Reading the interface between an antibody Fv and a DUF2218 protein

An arginine on a target loop stands apart from a mostly helical binding site, held both by the antibody's backbone and by a framework glutamate. The target is a DUF2218 domain-containing protein from Aurantimicrobium. Nothing here is measured: every structure and every outcome is a prediction.

Target sequence: MSDFTLSEHADISIERPERYGKQLASHISHKTEVSEIEGGWQAKIRTGEGKILPQTETLVLEAQAHDEETLAIVKDVLEHHLRKFAAKLEPFDVHWEKTSEV

Starting antibody Fv: VH: EVQLVESGAEVKKPGSSVKVSCKASGDTFSTRVFSWVRQAPGQGLEWMGGIFPGLDDTNYAQKFQGRVTITADESTSTAYMELSSLRSEDTAVYYCAREAKLDLETGRSIFALDVWGQGTTVTVSS VL: QSALTQPASVSGSLGQSVTISCTGSSSKIGGGGYVSWYQQHPGKAPNLMIYDTTRASGVSNRFSGSKSGNTASLTISGLQAEDEADYYCSSLDSSNNYVFGGGTKLTVL

Computed backbone of the complex, before any changes:
């Protein structure tokens, strides 16, 4: 049972959030376990977890882990690949905020 | 204070392999992209491939596909590049380099190599 | 092929300005393509100078980058002797892998 003590999310204003979310999930699925969940995809990244959740006007990324080093890896896996796939779009912000502390 | 320190010079025979190491210090290894770039004497820079250790995600230039293998050891913060079936044309300086992440002032991604190792000279005698 | 094309050499006098061009396809330079510039002194590793049109941290404001159409340009004003080096442009190919231009040798007269 996952007992993540750290959780952050980023709400990203990007065009076609489901298109880019699907591309992100598809790429990560070649490297690690990715499953569909309600509203998007969930990926096992090291001992942590990432979620890719397209909304109407935004793409929500969630990162969860049991320590700061793993959390940083989960965040960077999601952010790095999204930015690479969306390299030709207008610049967009990725701002990570704490979701909860446990 | 980020440094990339490469292994020492190598002299190799044609047909053999070489494995160059690149130790990163002063940074979080698993969250950065590392590239290998070579430069033959009197020639320009040639990108060979790179790795994102967080997912063990590798890319190779088509010219080197099948001959180059790039790996990473997170426990030692070290990236490796192995080039097989060496020829005299592989005589070059081999650099490791780290991709920049983000311009903090603008939020724009940086697709550029901001930290470079000192280079490893590999000589293949013919 | 759609390589990045740089002049083999350029020269300028102390105190003057010089511009080094880098021409490629719309997928590398135009249409939102990304270009960076590196300086390399003899026997040394390359040093990042410009990413897209922004100076890298610690780089003198004498160096500036621009792009228009399928051409990116590095301009060095107030030329100094230590600016004598090789200069490389770089971009991403259609697979998001790095490519380098052939390099430009700058001679300061």
């Amino acid at each position: 049972m996952s007992d993540f003590t750290l959780s952050e999310h980023a709400d990203i204003s990007i065009e076609r959030p489901e298109r880019y979310g699907k591309q992100l999930a598809s790429h990560i699925s070649h490297k690690t376990e990715v499953s569909e969940i309600e509203g998007g995809w969930q990926a096992k990244i090291r001992t942590g977890e990432g979620k890719i959740l397209p909304q109407t006007e935004t793409l929500v990324l969630e990162a969860q882990a049991h320590d700061e080093e793993t959390l940083a890896i989960v965040k960077d896996v999601l952010e790095h690949h999204l930015r690479k796939f969306a390299a030709k779009l207008e610049p967009f912000d990725v701002h990570w905020e704490k979701t909860s502390e446990v | 204070e980020v440094q990339l320190v490469e292994s020492g010079a190598e002299v190799k025979k044609p047909g053999s392999s070489v494995k160059v190491s690149c130790k990163a210090s002063g940074d979080t290894f698993s969250t950065r992209v590392f590239s290998w770039v070579r430069q033959a004497p009197g020639q320009g820079l040639e990108w060979m491939g790179g790795i994102f250790p967080g997912l063990d995600d590798t890319n190779y230039a088509q010219k080197f596909q099948g001959r180059v293998t790039i790996t990473a050891d997170e426990s030692t913060s070290t990236a490796y590049m192995e080039l097989s079936s060496l020829r005299s044309e592989d005589t070059a300086v081999y650099y490791c380099a780290r991709e920049a992440k983000l311009d903090l002032e603008t939020g724009r991604s940086i697709f550029a190599l901001d930290v470079w190792g000192q280079g490893t000279t590999v000589t293949v005698s013919s | 092929q759609s390589a990045l094309t740089q002049p083999a050499s350029v020269s300028g006098s102390l105190g003057q300005s010089v511009t080094i061009s880098c021409t490629g396809s719309s997928s590398k330079i135009g249409g939102g393509g990304y270009v960076s510039w590196y300086q390399q002194h003899p026997g040394k590793a390359p040093n990042l100078m410009i990413y897209d049109t922004t100076r890298a941290s610690g780089v003198s404001n004498r160096f500036s980058g621009s792009k228009s159409g399928n051409t990116a340009s590095l301009t060095i004003s107030g030329l100094q002797a230590e600016d004598e080096a090789d200069y490389y442009c770089s971009s991403l190919d259609s697979s998001n892998n790095y490519v380098f231009g052939g390099g430009t040798k700058l001679t300061v007269l």

Numbering is sequential along each chain and follows no antibody scheme. Each variant is made from, and compared with, the best design so far, called the incumbent.

Variant 1 puts lysine in place of heavy-chain Thr31, a CDR-H1 residue resting against target Ile73 and Asp76. Is it true that this leaves predicted binding unaffected?

Result: No, predicted binding drops sharply. No reliable complex emerges. Lysine might seem a partner for Asp76, but it is probably too long for this spot against the helix.

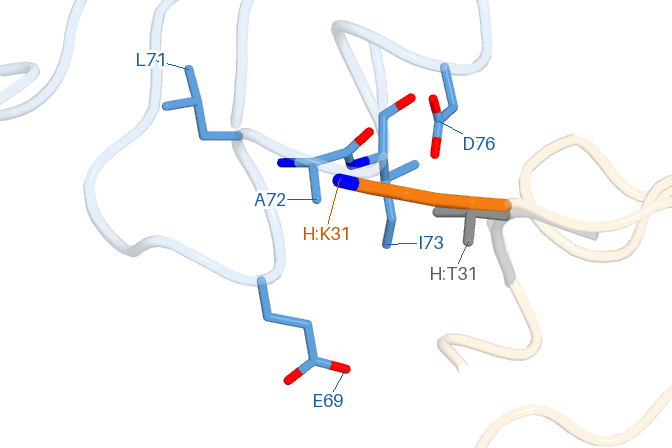
Lysine (orange) in place of heavy-chain Thr31 (gray) is overlaid on the incumbent's pose, with target Ala72, Ile73 and Asp76 in blue. Here and below, any dashes link polar atoms that lie close in one sampled model; the text goes by what most predictions agree on, which may be fewer bonds.

Variant 2 puts glutamate in place of heavy-chain Gly54 in CDR-H2, whose backbone hydrogen-bonds to the loop arginine, target Arg46. How is the computed favourability of binding affected?

Result: It goes down greatly in the prediction, and the binding geometry becomes uncertain. Glycine needs little room and permits unusual backbone angles, which may matter more than offering Arg46 an opposite charge.

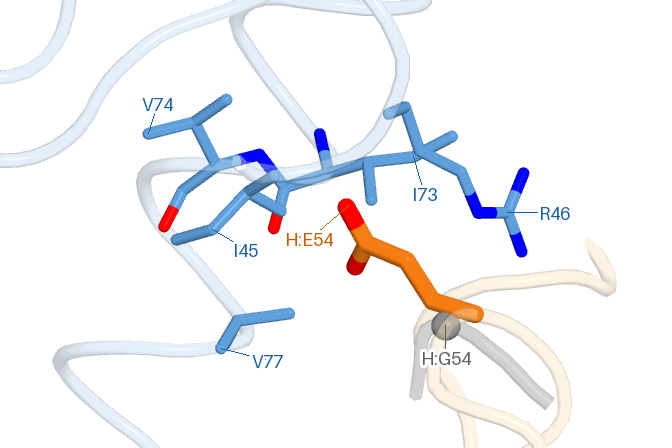
Glutamate in place of heavy-chain Gly54 is overlaid on the incumbent's pose near target Arg46, Ile73 and Val77.

Variant 3 has tyrosine in place of heavy-chain Arg108, which lies against target Pro91 from CDR-H3. In which direction, if any, does predicted binding move?

Result: Downward, with a large predicted loss. The antibody cannot be placed with confidence. Aromatic rings often stack well on proline, so arginine's charge or flexibility may be what is missed.

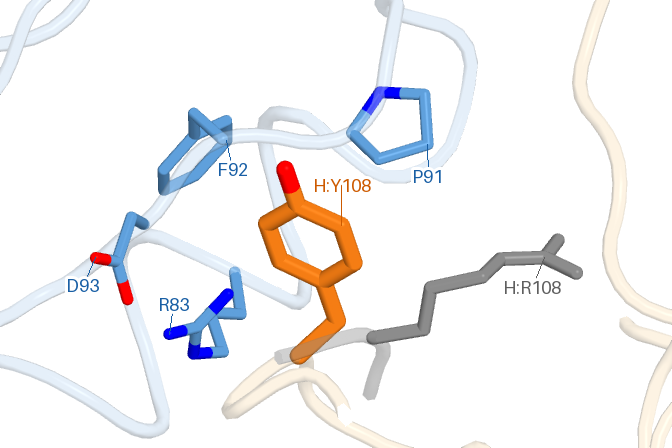
Tyrosine in place of heavy-chain Arg108 appears with target Arg83, Pro91, Phe92 and Asp93.

Variant 4 has serine in place of heavy-chain Thr31, removing a methyl group from the residue touching target Ile73 and Asp76. Is it worth making?

Result: Not for binding, which is expected to stay about the same, so the incumbent stands. Serine loses Ile73 but touches and hydrogen-bonds to Asp76, which heavy-chain Phe52 now also meets. These changes plausibly cancel.

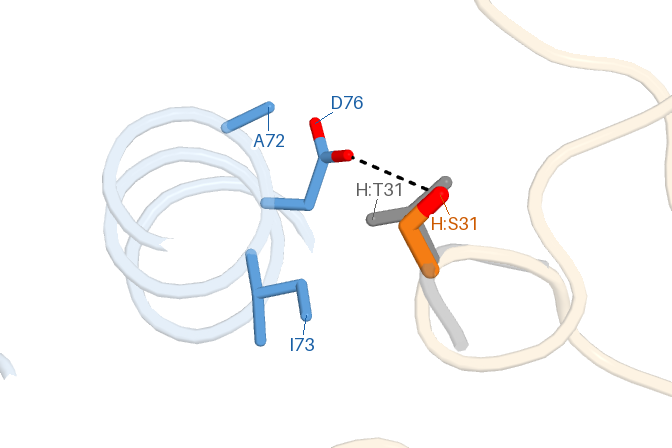
Serine in place of heavy-chain Thr31 appears with target Ala72, Ile73 and Asp76.

Variant 5 puts serine in place of heavy-chain Arg108, the neighbour of target Pro91. How would this change engagement with the target?

Result: It weakens predicted engagement. The model settles on no trustworthy arrangement, but serine is probably too short to cover the proline, and it lacks arginine's charge.

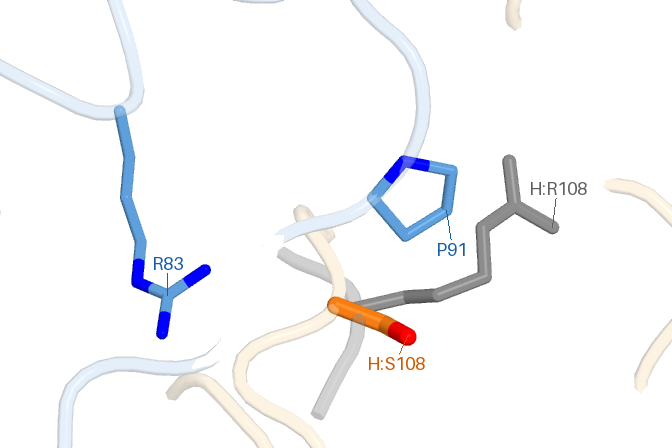
Serine in place of heavy-chain Arg108 is overlaid on the incumbent's pose near target Arg83 and Pro91.

Variant 6 puts arginine in place of heavy-chain Ser30, a CDR-H1 residue touching target Ile73. Does this give better predicted affinity than the incumbent has?

Result: No, predicted affinity is far poorer. There are no dependable contacts to inspect, though a long, charged side chain may fit badly beside the hydrophobic isoleucine.

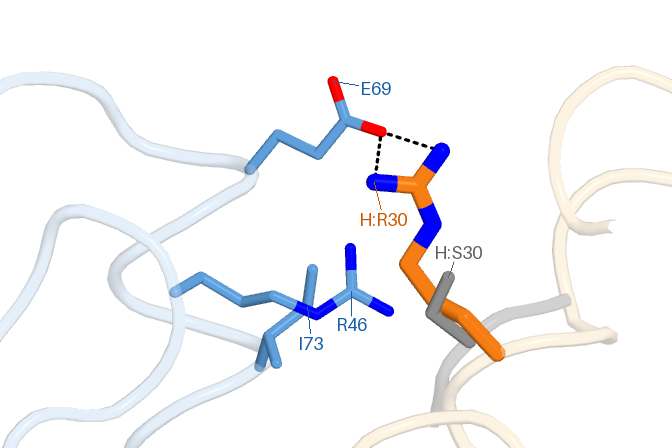
Arginine in place of heavy-chain Ser30 appears with target Arg46, Glu69 and Ile73.

Variant 7 has aspartate in place of heavy-chain Leu102, which only grazes target Arg83 from CDR-H3. Is it true that predicted binding is unaffected?

Result: No, predicted binding falls steeply, and the docking is uncertain. Although Arg83 offers an opposite charge, target Glu79 is also nearby and may repel the aspartate.

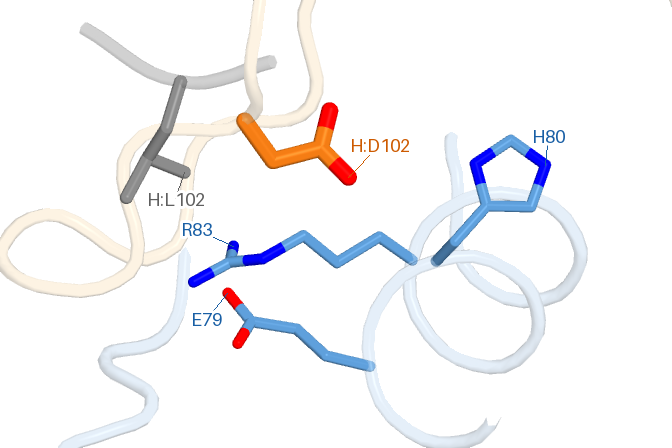
Aspartate in place of heavy-chain Leu102 is overlaid on the incumbent's pose near target Glu79, His80 and Arg83.

Variant 8 has isoleucine in place of heavy-chain Asp57. This CDR-H2 aspartate hydrogen-bonds to target His27 and His81 and lies against target Lys31, forming a salt bridge. How is the computed favourability of binding affected?

Result: It is predicted to go down. The complex is poorly defined, likely because a hydrocarbon side chain can supply neither the hydrogen bonds nor the charge.

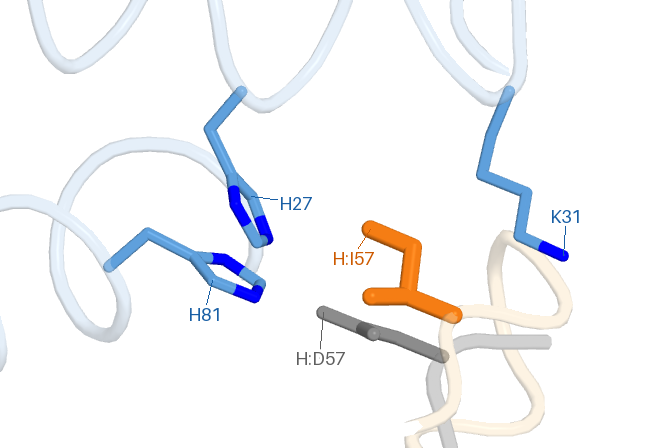
Isoleucine in place of heavy-chain Asp57 appears with target His27, Lys31 and His81.

Variant 9 puts methionine in place of heavy-chain Arg108, which leans on target Pro91. Which way, if at all, does predicted binding shift?

Result: Downward, as modelled binding deteriorates greatly and no convincing fit is found. Methionine is long and flexible, so reach alone seems insufficient. Tyrosine, serine and methionine all lack arginine's charged tip, a possible common cause that the proline contact does not explain.

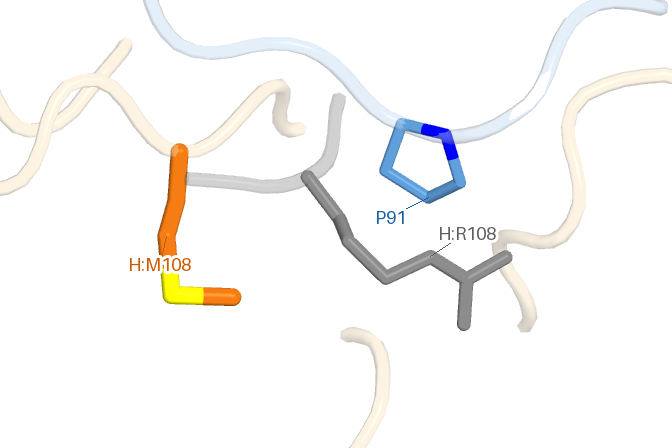
Methionine in place of heavy-chain Arg108 appears with target Pro91.

Variant 10 puts aspartate in place of heavy-chain Gly54, whose backbone holds target Arg46. Is this edit worthwhile?

Result: Probably not, since binding is predicted to fall. The placement is again unreliable. The loss is smaller than with the longer glutamate, which fits the idea that room is scarce here.

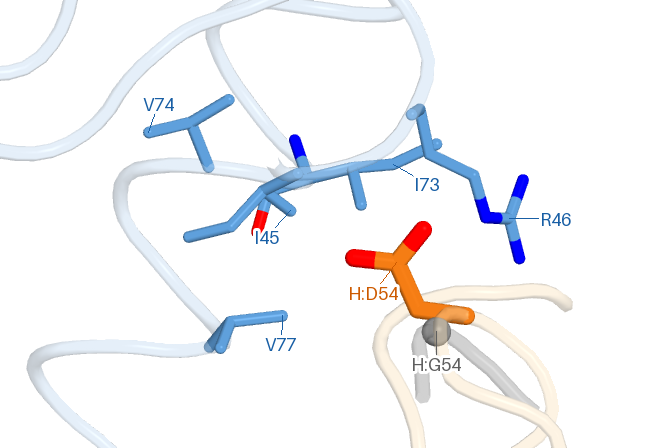
Aspartate in place of heavy-chain Gly54 is overlaid on the incumbent's pose near target Arg46, Ile73 and Val77.

Variant 11 has tyrosine in place of heavy-chain Asp57, the partner of target His27, Lys31 and His81. How would engagement change?

Result: Predicted engagement weakens greatly, leaving no credible bound structure. Tyrosine can hydrogen-bond, but it lacks the charge, as isoleucine does, and its ring probably crowds this polar cluster.

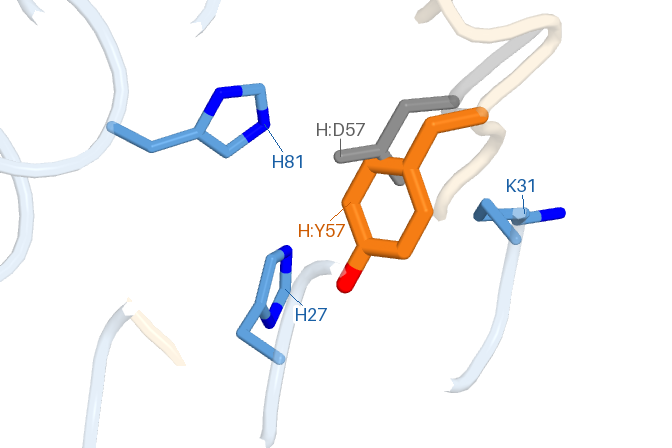
Tyrosine in place of heavy-chain Asp57 appears with target His27, Lys31 and His81.

Variant 12 has threonine in place of heavy-chain Leu55, a CDR-H2 residue nestled among target Lys31, Val77 and His81. Is its predicted affinity better than the incumbent's?

Result: No, computed affinity is much poorer, and the new contacts cannot be trusted. The shorter, more polar threonine probably leaves a hydrophobic patch uncovered.

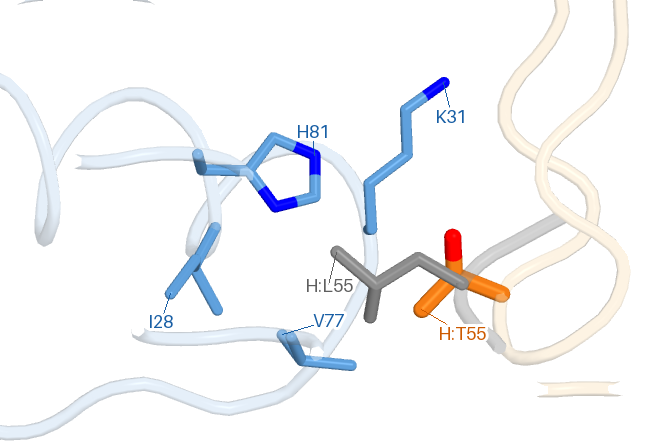
Threonine in place of heavy-chain Leu55 is overlaid on the incumbent's pose near target Ile28, Lys31, Val77 and His81.

Variant 13 puts arginine in place of heavy-chain Leu102, which scarcely reaches target Arg83. Is it true that this leaves predicted binding unaffected?

Result: No, predicted binding rises greatly, and this variant becomes the incumbent. Arg102 forms a salt bridge with target Glu79 and lies against Arg83 despite their like charges. Pairing with Glu79 could explain why arginine helps where aspartate hurts. Elsewhere, heavy-chain Val33 meets target His80, heavy-chain Phe52 meets target Asp76, and heavy-chain Ser109 hydrogen-bonds to Arg83, while heavy-chain Leu55 loses target His81.

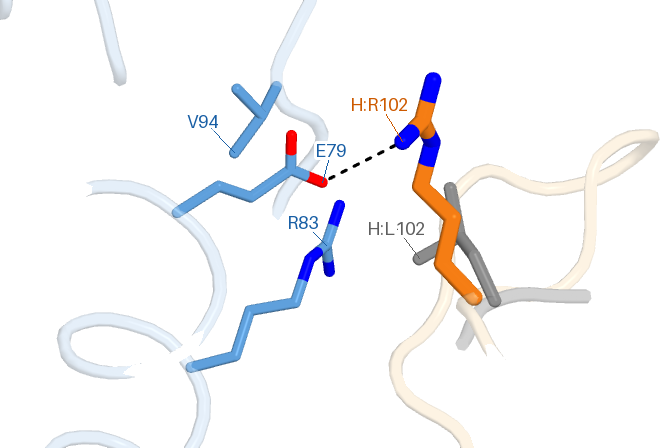
Arginine in place of heavy-chain Leu102 appears with target Glu79, Arg83 and Val94.

Variant 14 keeps heavy-chain Arg102 and puts glutamine in place of heavy-chain Ser109, the CDR-H3 residue that touches and hydrogen-bonds to target Arg83. How is the computed favourability of binding affected?

Result: It goes down in the prediction, so serine stays. Glutamine still touches Arg83 but loses the hydrogen bond, perhaps because its polar end sits too far out.

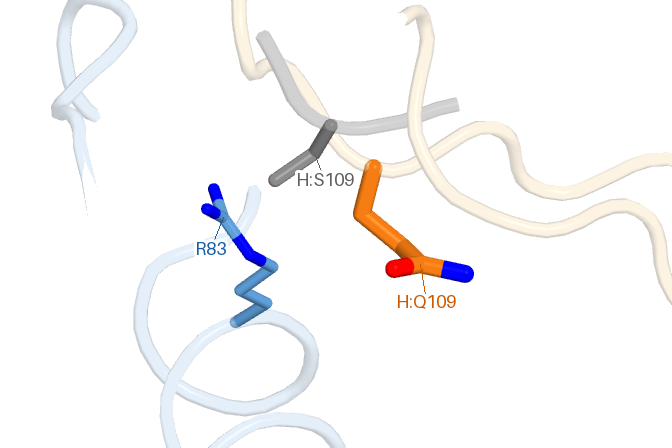
Glutamine in place of heavy-chain Ser109 appears with target Arg83.

Variant 15 puts arginine in place of heavy-chain Ser30, beside target Ile73, now with heavy-chain Arg102 present. In which direction, if any, does predicted binding move?

Result: Downward, as predicted binding deteriorates, and the edit is dropped. The arginine keeps Ile73 and reaches target Glu69 to form a salt bridge, so the contacts do not explain the loss. Immobilising a long side chain and stripping its water may cost more than the bridge returns.

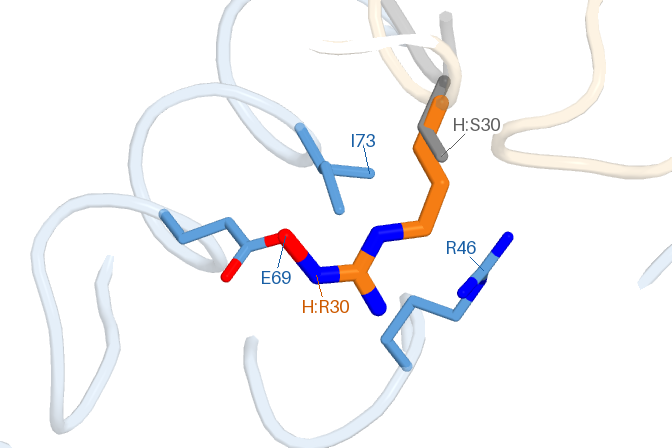
Arginine in place of heavy-chain Ser30 is drawn with target Arg46, Glu69 and Ile73.

Variant 16 has tyrosine in place of heavy-chain Phe52, whose ring extends from CDR-H2 across target Asp76, Val77, His80 and His81. Is the added hydroxyl worth having?

Result: Probably, yes. A gain in binding is predicted, and Tyr52 joins Arg102 in the incumbent's heavy chain. The ring stays against Val77, His80 and His81, while new hydrogen bonds reach the Asp76 side chain and the backbone of Asp76 and Val77. Heavy-chain Leu55 gains target Ile28 and regains His81, and heavy-chain Val33 loses His80. The benefit likely comes from adding polar bonds while keeping aromatic packing.

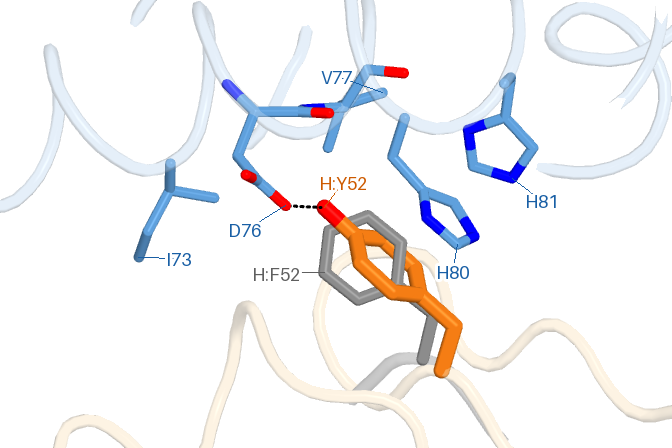
Tyrosine in place of heavy-chain Phe52 appears with target Asp76, Val77, His80 and His81.

Variant 17 has glycine in place of heavy-chain Asp56 in CDR-H2, whose backbone hydrogen-bonds to target Lys31. How would this change engagement with the target?

Result: It strengthens predicted engagement, and the edit is kept. Glycine merely brushes Lys31, so direct contacts do not account for the gain. It may ease the turn between heavy-chain Leu55 and Asp57.

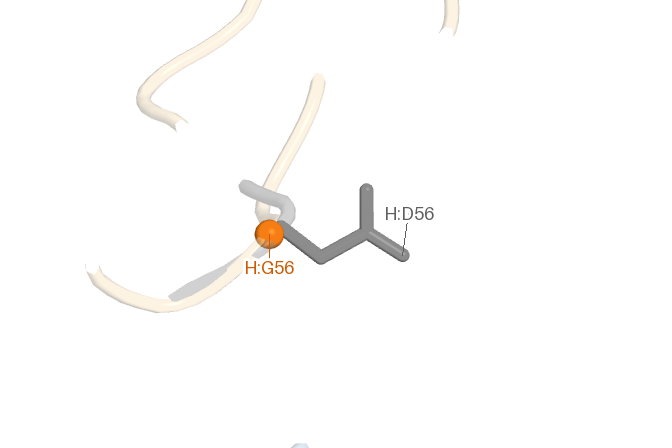
Glycine in place of heavy-chain Asp56 appears with no target residue close enough to draw.

The best design overall carries arginine in place of Leu102, tyrosine in place of Phe52 and glycine in place of Asp56, all in the heavy chain. Its interface is confidently modelled, and it is predicted to bind far better than the starting design.

Final sequence: VH: EVQLVESGAEVKKPGSSVKVSCKASGDTFSTRVFSWVRQAPGQGLEWMGGIYPGLGDTNYAQKFQGRVTITADESTSTAYMELSSLRSEDTAVYYCAREAKRDLETGRSIFALDVWGQGTTVTVSS VL: QSALTQPASVSGSLGQSVTISCTGSSSKIGGGGYVSWYQQHPGKAPNLMIYDTTRASGVSNRFSGSKSGNTASLTISGLQAEDEADYYCSSLDSSNNYVFGGGTKLTVL

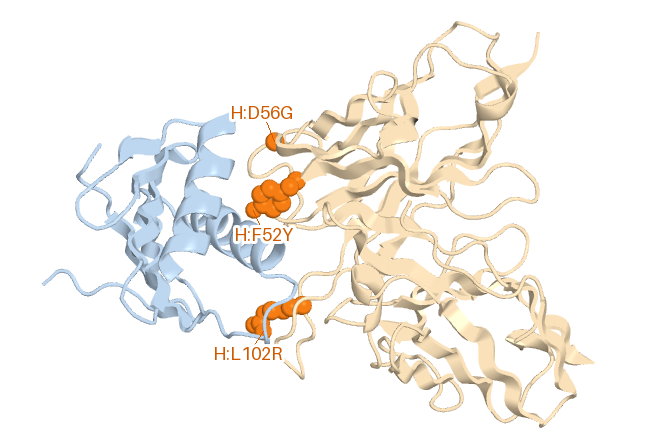
The whole final complex shows the target in pale blue and the binder in pale orange, with side chains that differ from the start as orange spheres.

The predictions favour an interface centred on CDR-H2. Heavy-chain position 52 suits an aromatic ring with a hydroxyl against the target helix, and heavy-chain Gly54 suits the backbone contact with target Arg46. Heavy-chain Leu55 supplies hydrophobic bulk over target Ile28 and Val77, glycine is preferred next to it at 56, and heavy-chain Asp57 provides a small acidic partner for target His27 and His81. In CDR-H1, small side chains are favoured at heavy-chain positions 30 and 31.

In CDR-H3, the predictions favour arginine at heavy-chain positions 102 and 108 and serine at 109. The reasons are less secure than the preferences, because the final model shows neither Arg102's bridge to target Glu79 nor Ser109's bond to target Arg83. Untested supporting contacts include salt bridges from heavy-chain Glu74 to target Arg46 and from heavy-chain Lys101 to target Asp76, and hydrogen bonds from light-chain Ser27 and Asn96 to target Lys88 and Lys84, respectively.

Along the heavy chain, the predictions argue against long basic side chains at 30 and 31, acids at 54 and 102, a short polar residue at 55, bulky neutral ones at 57, uncharged replacements at 108 and the longer glutamine at 109. A nearby opposite charge on the target is not enough to favour an edit, since the side chain apparently must also fit the space and suit its other neighbours.